Designing a helical minibinder for a MarR-type protein

A surface that mixes greasy patches with charged side chains poses a chemical dilemma. Covering the nonpolar parts releases water, which favors association, but covering a charge is costly unless the binder supplies a partner for it. The target here, an HTH marR-type domain-containing protein from Actinomycetes, presents such a surface: a mostly helical site where leucines, valines and phenylalanines lie among arginines and acidic residues.

Target sequence: MPEEISEDLLKDIGGEVLRLGRPTVVAPAGLELDRSAFRLLWILRDEGPSTIGRLVEVLQVEQSTVSRQVKSALEHGLVVFEMQSGSRSKLVRSTDAGEEAFRRDLDRRGEIFRTALETLGADRVRRLAADLNQLNDALEAAHEAAGPS

Starting binder sequence: SKPFDEVRENLIDLKIIFKFKAREAYEKALADDDDDDDDDEKKKKFDKEQKIIDRNFKNLLLFVDFLEKFFKKNGLDEEAERIKNGQ

The two are predicted to dock like this:
Amino acid sequence: MPEEISEDLLKDIGGEVLRLGRPTVVAPAGLELDRSAFRLLWILRDEGPSTIGRLVEVLQVEQSTVSRQVKSALEHGLVVFEMQSGSRSKLVRSTDAGEEAFRRDLDRRGEIFRTALETLGADRVRRLAADLNQLNDALEAAHEAAGPS
Amino acid sequence: SKPFDEVRENLIDLKIIFKFKAREAYEKALADDDDDDDDDEKKKKFDKEQKIIDRNFKNLLLFVDFLEKFFKKNGLDEEAERIKNGQ
Repeated sequence: MPEEISEDLLKDIGGEVLRLGRPTVVAPAGLELDRSAFRLLWILRDEGPSTIGRLVEVLQVEQSTVSRQVKSALEHGLVVFEMQSGSRSKLVRSTDAGEEAFRRDLDRRGEIFRTALETLGADRVRRLAADLNQLNDALEAAHEAAGPS
Repeated sequence: SKPFDEVRENLIDLKIIFKFKAREAYEKALADDDDDDDDDEKKKKFDKEQKIIDRNFKNLLLFVDFLEKFFKKNGLDEEAERIKNGQ
């Protein structure tokens, strides 16, 4: 039987989870793209040219917000509209400059995590990965068990 | 915004990093041109990895939801703000 999960233990794990929300943990200095531009360019890299409507679906924000984000990206040379004959909908497409900026910022963000994991060392990273895997399995099992009886 | 909201945003950004790094590895493996059967297997592995990443981060976001409810139910909102702000 596992040890009883106390409220103090939940407070401790919740506190560490809250620390992951601090800007200094995941966002290095010197990023070229704000979060909205970074995510927009990710979608365009992952799915290719996309309509405003598709971007609204994926980003899960209001259309007016997506339109402003796209307008800002246009003004900064990160994207262009792609016009197609006979189409009523324009496609948003990343430029080479947009793709390069996304790649650089993704690498900068990744470097912070890589440096942190190198400090922990391979054995500790393996244990962390195993613990996260077990947590994910336990969450999935709990969701399946929560169905009506 | 609420203290746990920035955790969610950072987890979404981390998911993007993992998904893109997996895509890079896949694209590099396709450029190493040996066998058509190898290419089909590489695609299946990539698709499986993408689904696993999506599922794992969905589960982590549900866990964040649970912790947020626990903090609120137990009157820990001020403590959450202190932790978020580095106090």

All structures and outcomes here are computer predictions, and none comes from a measurement. The binder has three helices. Each candidate carries one mutation and is compared with the baseline, the best design up to that point.

What happens with E6Q, in the binder's first helix? The candidate is less likely to bind, by the model. Glu6 lies against target Gly21 and forms a salt bridge with target Arg35. Glutamine is nearly the same shape and still rests on Gly21, but it has no charge and the bridge disappears. That loss is a plausible cause, although binder Phe20 also leaves target Arg103. The starting design remains the baseline.

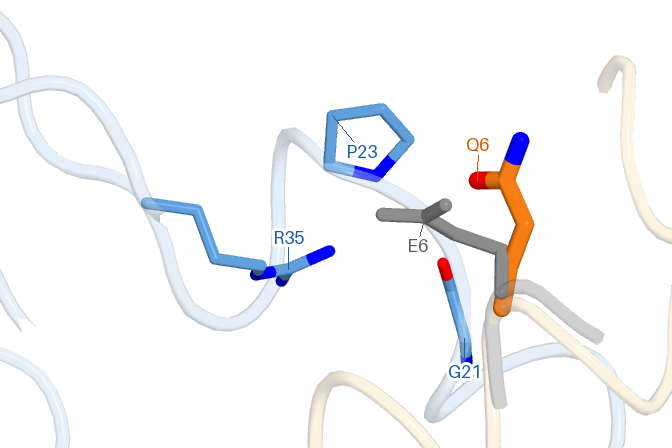
E6Q is shown near target Gly21, Pro23 and Arg35, with the old side chain in gray, the new one in orange and the target's residues in blue. Dashes in these pictures mark polar contacts in a single prediction; the discussion ignores those that don't recur across predictions.

How does N56Y, in the second helix, fare? Predicted binding is about the same. Asn56 only grazes target Asn136, whereas the larger tyrosine settles against it. A ring laid on a polar amide may offer little reward, and the mutation is not kept.

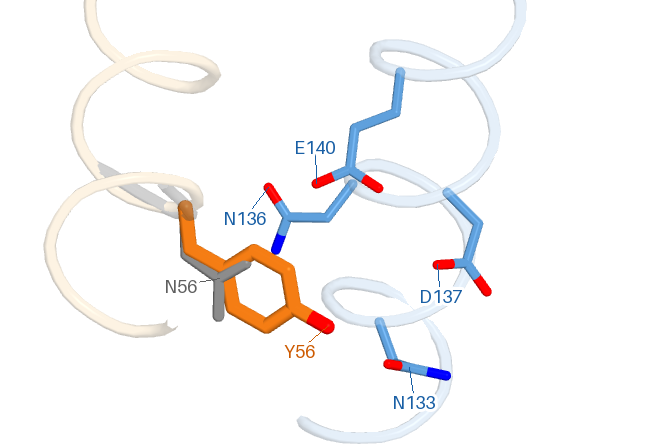
N56Y is shown with target Asn133, Asn136, Asp137 and Glu140.

What does L14M do in the first helix? It is predicted to boost binding. Leu14 touches target Phe113, and methionine keeps that contact while reaching target Val25 and Val26. Its longer, unbranched chain probably fits this nonpolar patch more fully. Nearby, binder Asn10 gains contact with target Gly21 and a hydrogen bond to the backbone of Arg22, and binder Asp13 meets target Val26. The improvement comes even though binder Glu6 loses its salt bridge to target Arg35. Met14 joins the baseline.

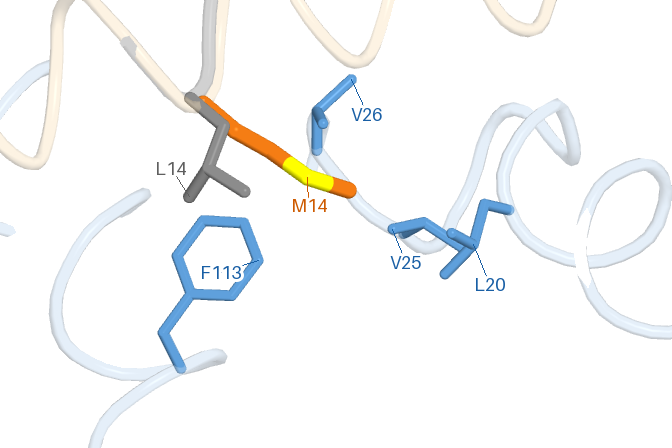
L14M is shown with target Leu20, Val25, Val26 and Phe113.

What follows from V7F, also in the first helix? The modelled interface deteriorates sharply. Val7 nestles against target Val17, Leu18 and Gly21. Phenylalanine keeps Val17 and Gly21 but trades Leu18 for Leu20, while binder Asn10 loses its hydrogen bonds to the backbone of target Gly21 and Arg22. The ring seems too bulky for this close approach, disturbing its neighbors even as new contacts form elsewhere. Valine stays.

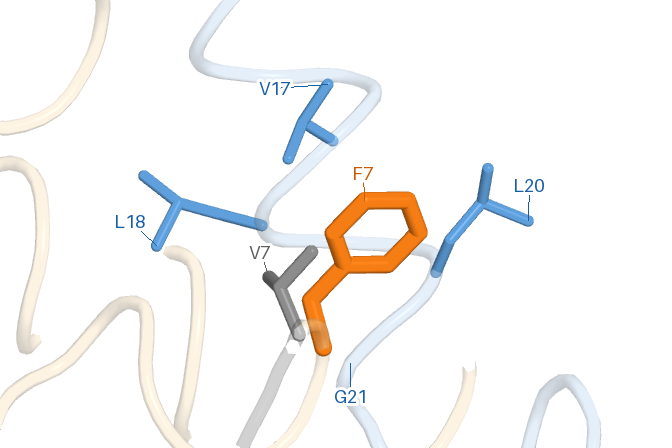
V7F is shown with target Val17, Leu18, Leu20 and Gly21.

What is the effect of K84L, in the third helix? This candidate is more likely to bind, by the model. Lys84 engages the target through a backbone hydrogen bond with Arg22, a loop residue. Leucine preserves the bond and adds close contact with target Gly21 and Arg22. It probably helps by covering the glycine and the arginine's hydrocarbon stem, and perhaps by removing a positive charge beside another. The baseline now carries L14M+K84L.

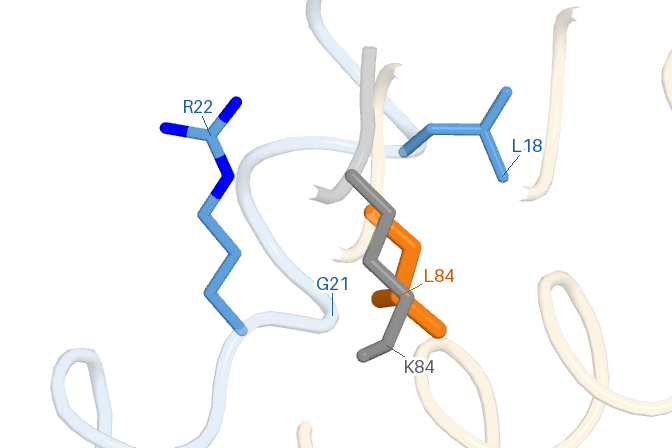
K84L is shown with target Leu18, Gly21 and Arg22.

Does N56W change the picture? The modelled interface is about as good as before. In the current baseline, Asn56 makes a hydrogen bond to target Asn136. Tryptophan gives that up and merely brushes target Asn133 and Asn136. With tyrosine also making no difference, this position appears tolerant of large rings without profiting from them. Asn56 is retained.

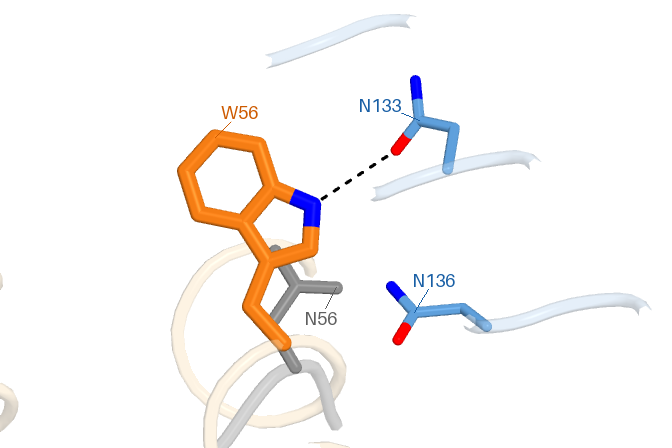
N56W is shown with target Asn133 and Asn136.

What comes of E24L, farther along the first helix? Predicted binding hardly moves. In the baseline, Glu24 sits near target Asp107, a pairing of like charges. Leucine removes that pairing and leans on target Arg103. Both changes look helpful on paper, so the contacts do not explain the flat result. The baseline is unchanged.

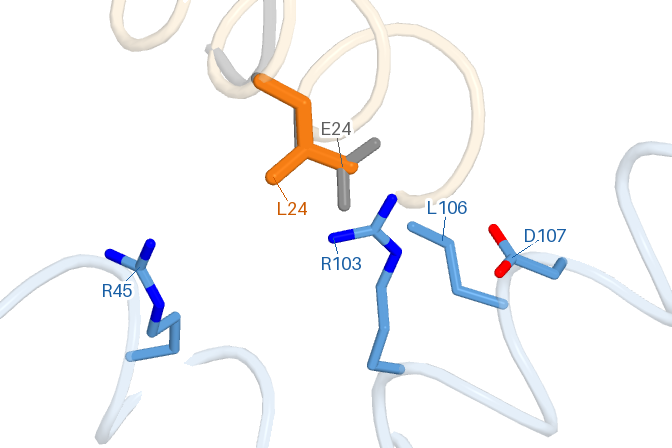
E24L is shown with target Arg45, Arg103, Leu106 and Asp107.

How does the design respond to D13G, in the first helix? The mutation is predicted to diminish binding greatly. Binder Asp13 rests on target Val26 and forms salt bridges with target Arg35, Arg39 and Arg109. Glycine makes no lasting contact, and binder Glu9 also loses a backbone hydrogen bond with Arg39. The arginine cluster probably misses its central counter-charge, though glycine's tendency to loosen helices could contribute. Aspartate stays.

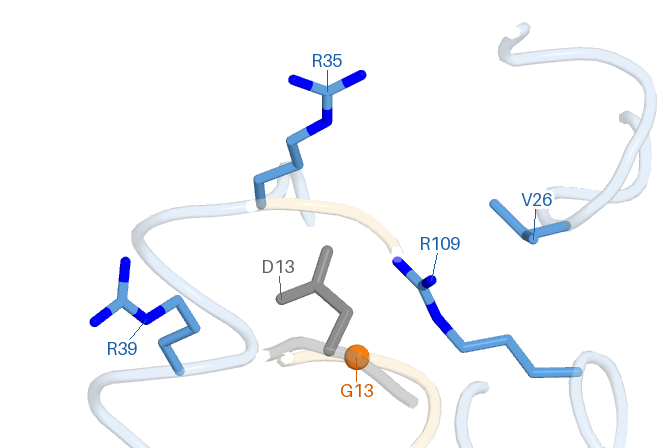
D13G is shown with target Val26, Arg35, Arg39 and Arg109.

What does E6Q do on the L14M+K84L baseline? This time the candidate is about as likely to bind, by the model. Glu6 now only lies against target Gly21, and glutamine lightly skims Gly21 and Pro23. The salt bridge to target Arg35 is already absent, which may be why removing the charge costs so little here. The same mutation can have different effects on different backgrounds. It is not adopted.

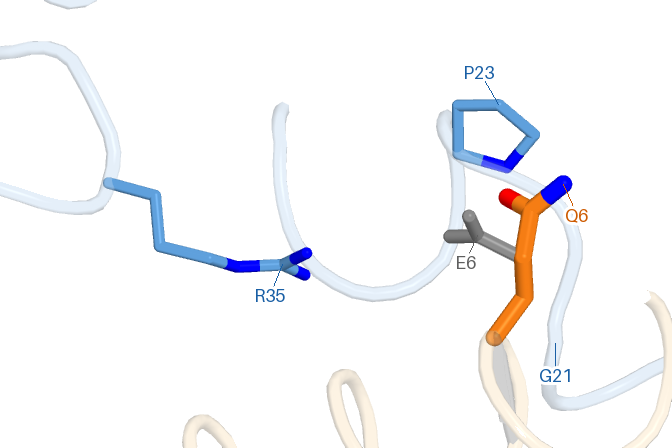
E6Q is shown with target Gly21, Pro23 and Arg35.

Where does E9Q, a turn along the same helix, lead? It leaves predicted binding essentially level. Glu9 has a salt bridge and a backbone hydrogen bond with target Arg39. Glutamine keeps the backbone bond and replaces the bridge with a neutral hydrogen bond. That seems an adequate substitute, perhaps because binder Asp13 still offers the arginine a negative charge. Glu9 remains in the baseline.

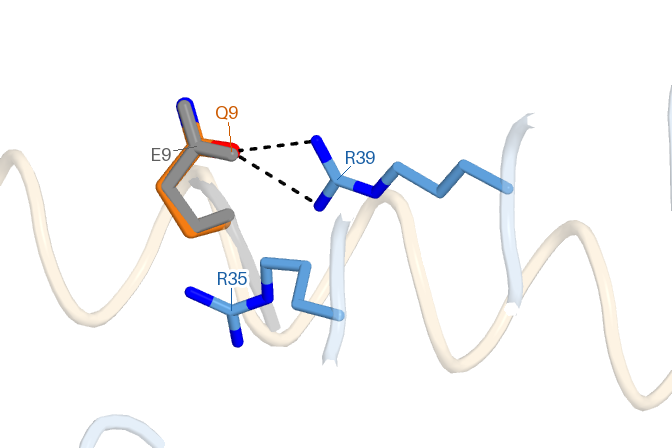
E9Q is shown with target Arg35 and Arg39.

What about D13A? The candidate is far less likely to bind, by the model. Alanine only just reaches target Arg109, giving up the aspartate's contact with Val26 and its salt bridges to Arg35, Arg39 and Arg109. Binder Asn10 also loses its hydrogen bond to target Arg35. Since alanine suits helices well, glycine's flexibility alone is unlikely to explain the earlier drop, and the missing carboxylate becomes the stronger suspect. The mutation is discarded.

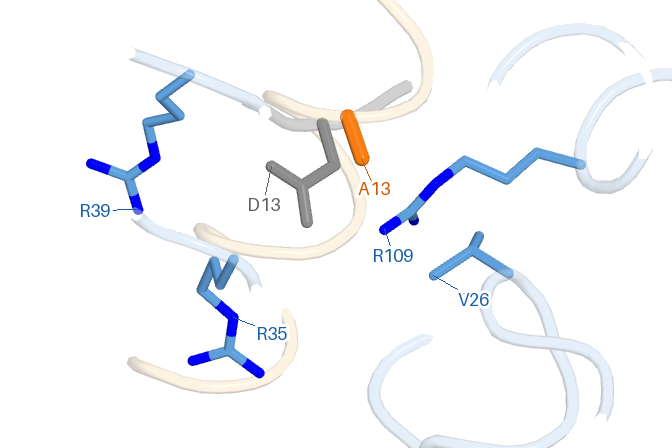
D13A is shown with target Val26, Arg35, Arg39 and Arg109.

How does K21M, in the first helix, turn out? The modelled interface holds steady. Lys21 lies along target Leu106 and pairs with target Asp107, while methionine leaves both and meets target Arg114. Either the new contact compensates or this salt bridge contributes little. Lysine is kept.

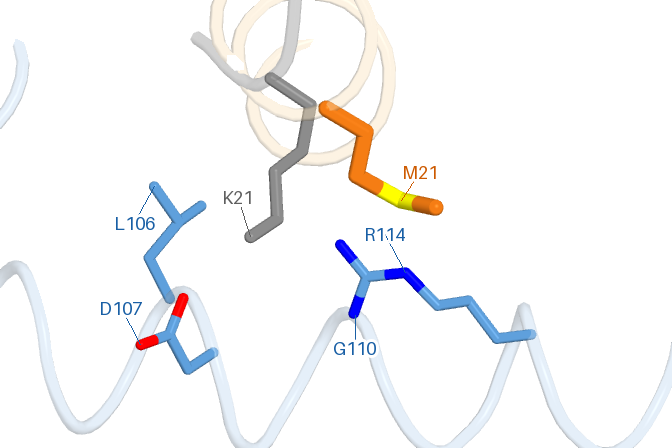
K21M is shown with target Leu106, Asp107, Gly110 and Arg114.

What results from F63W, in the second helix? There is no clear change in predicted binding. Phe63 contacts target Ile13 in the baseline, and tryptophan instead contacts target Leu135 and Leu139. Binder Met14 and Asn59 gain contacts, but binder Asp13 loses its bridge to target Arg109 and binder Leu84 no longer rests on target Arg22. The gains and losses may cancel, and Phe63 stays.

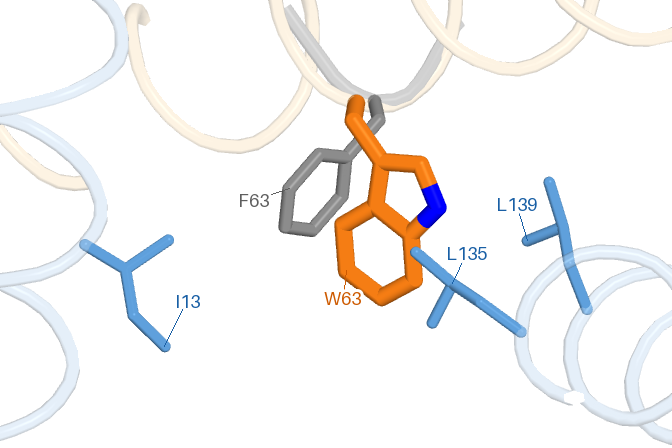
F63W is shown with target Ile13, Leu135 and Leu139.

What does F4V, near the start of the first helix, bring? The modelled interface deteriorates badly. Phe4 sits against target Leu18, which the shorter valine can scarcely reach. More distant contacts also go, including binder Asp13 with target Val26 and binder Phe70 with target Glu7. The ring probably covers Leu18 and helps seat the binder as a whole. Phe4 is retained.

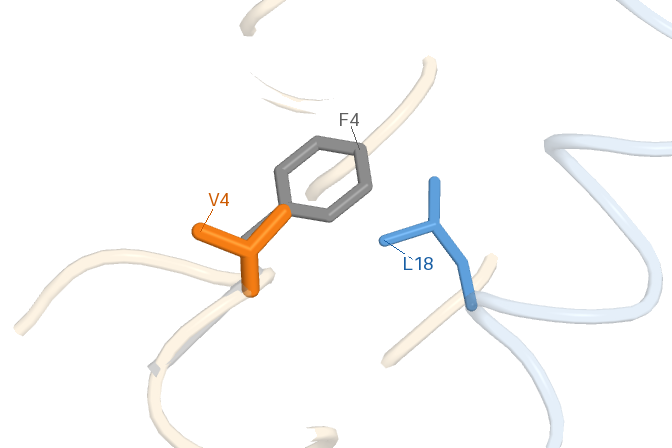
F4V is shown with target Leu18.

How does N59L, in the second helix, compare? The candidate is neither more nor less likely to bind, by the model. Asn59 donates a hydrogen bond to target Glu140. Leucine cannot, but it fits against target Asn136, Leu139 and Glu140. On this partly polar surface, the added packing seems only to repay the lost bond. The baseline stands.

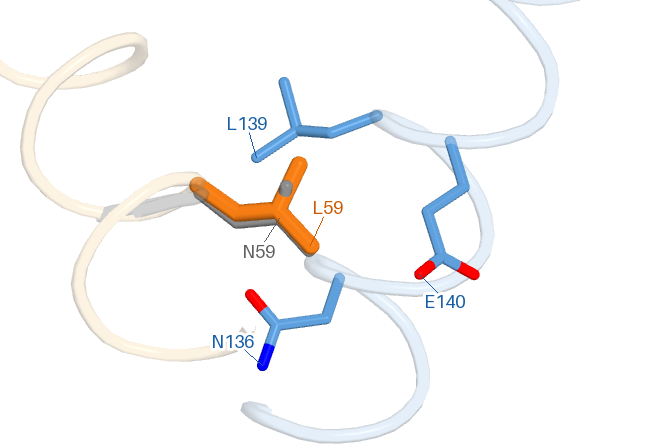
N59L is shown with target Asn136, Leu139 and Glu140.

What happens with D13W? It is predicted to diminish binding severely. Tryptophan presses against target Val26, Arg35, Phe38 and Arg109, but the aspartate's salt bridges are gone, as is the backbone hydrogen bond between binder Glu9 and target Arg39. Glycine, alanine and tryptophan differ widely in size yet all fare much worse, which points to their shared lack of negative charge. Asp13 stays.

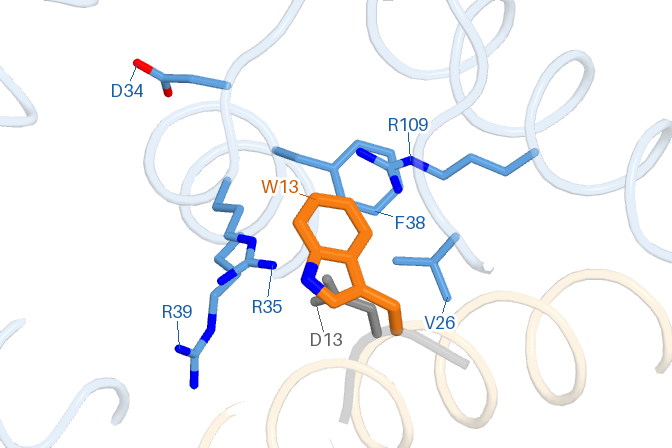
D13W is shown with target Val26, Arg35, Phe38, Arg39 and Arg109.

The best design overall is L14M+K84L. It is more likely to bind than the starting design, by the model, and its interface is predicted with confidence.

Final binder sequence: SKPFDEVRENLIDMKIIFKFKAREAYEKALADDDDDDDDDEKKKKFDKEQKIIDRNFKNLLLFVDFLEKFFKKNGLDEEAERILNGQ

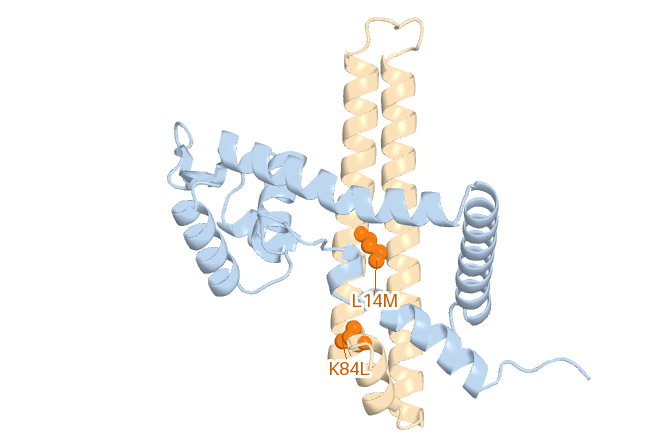
The final complex is shown with the target in pale blue, the binder in pale orange and the side chains that differ from the start as orange spheres.

Against this target, the predictions favor aspartate at binder position 13, facing target Arg35, Arg39 and Arg109, with fitted nonpolar side chains nearby. These are a phenylalanine at position 4 on target Leu18, a compact valine at 7 against target Val17, Leu18 and Gly21, a methionine at 14 on target Val26 and Phe113, and a leucine at 84 beside target Gly21 and Arg22. Binder positions 9, 21, 24, 56, 59 and 63 tolerate the substitutions tried without gaining from them, and the charge at 6 seems to matter only when it pairs with target Arg35. The predictions argue against removing the charge at 13, shrinking the ring at 4 or crowding position 7, where extra bulk appears to cost binder Asn10 some of its hydrogen bonds to the target's backbone.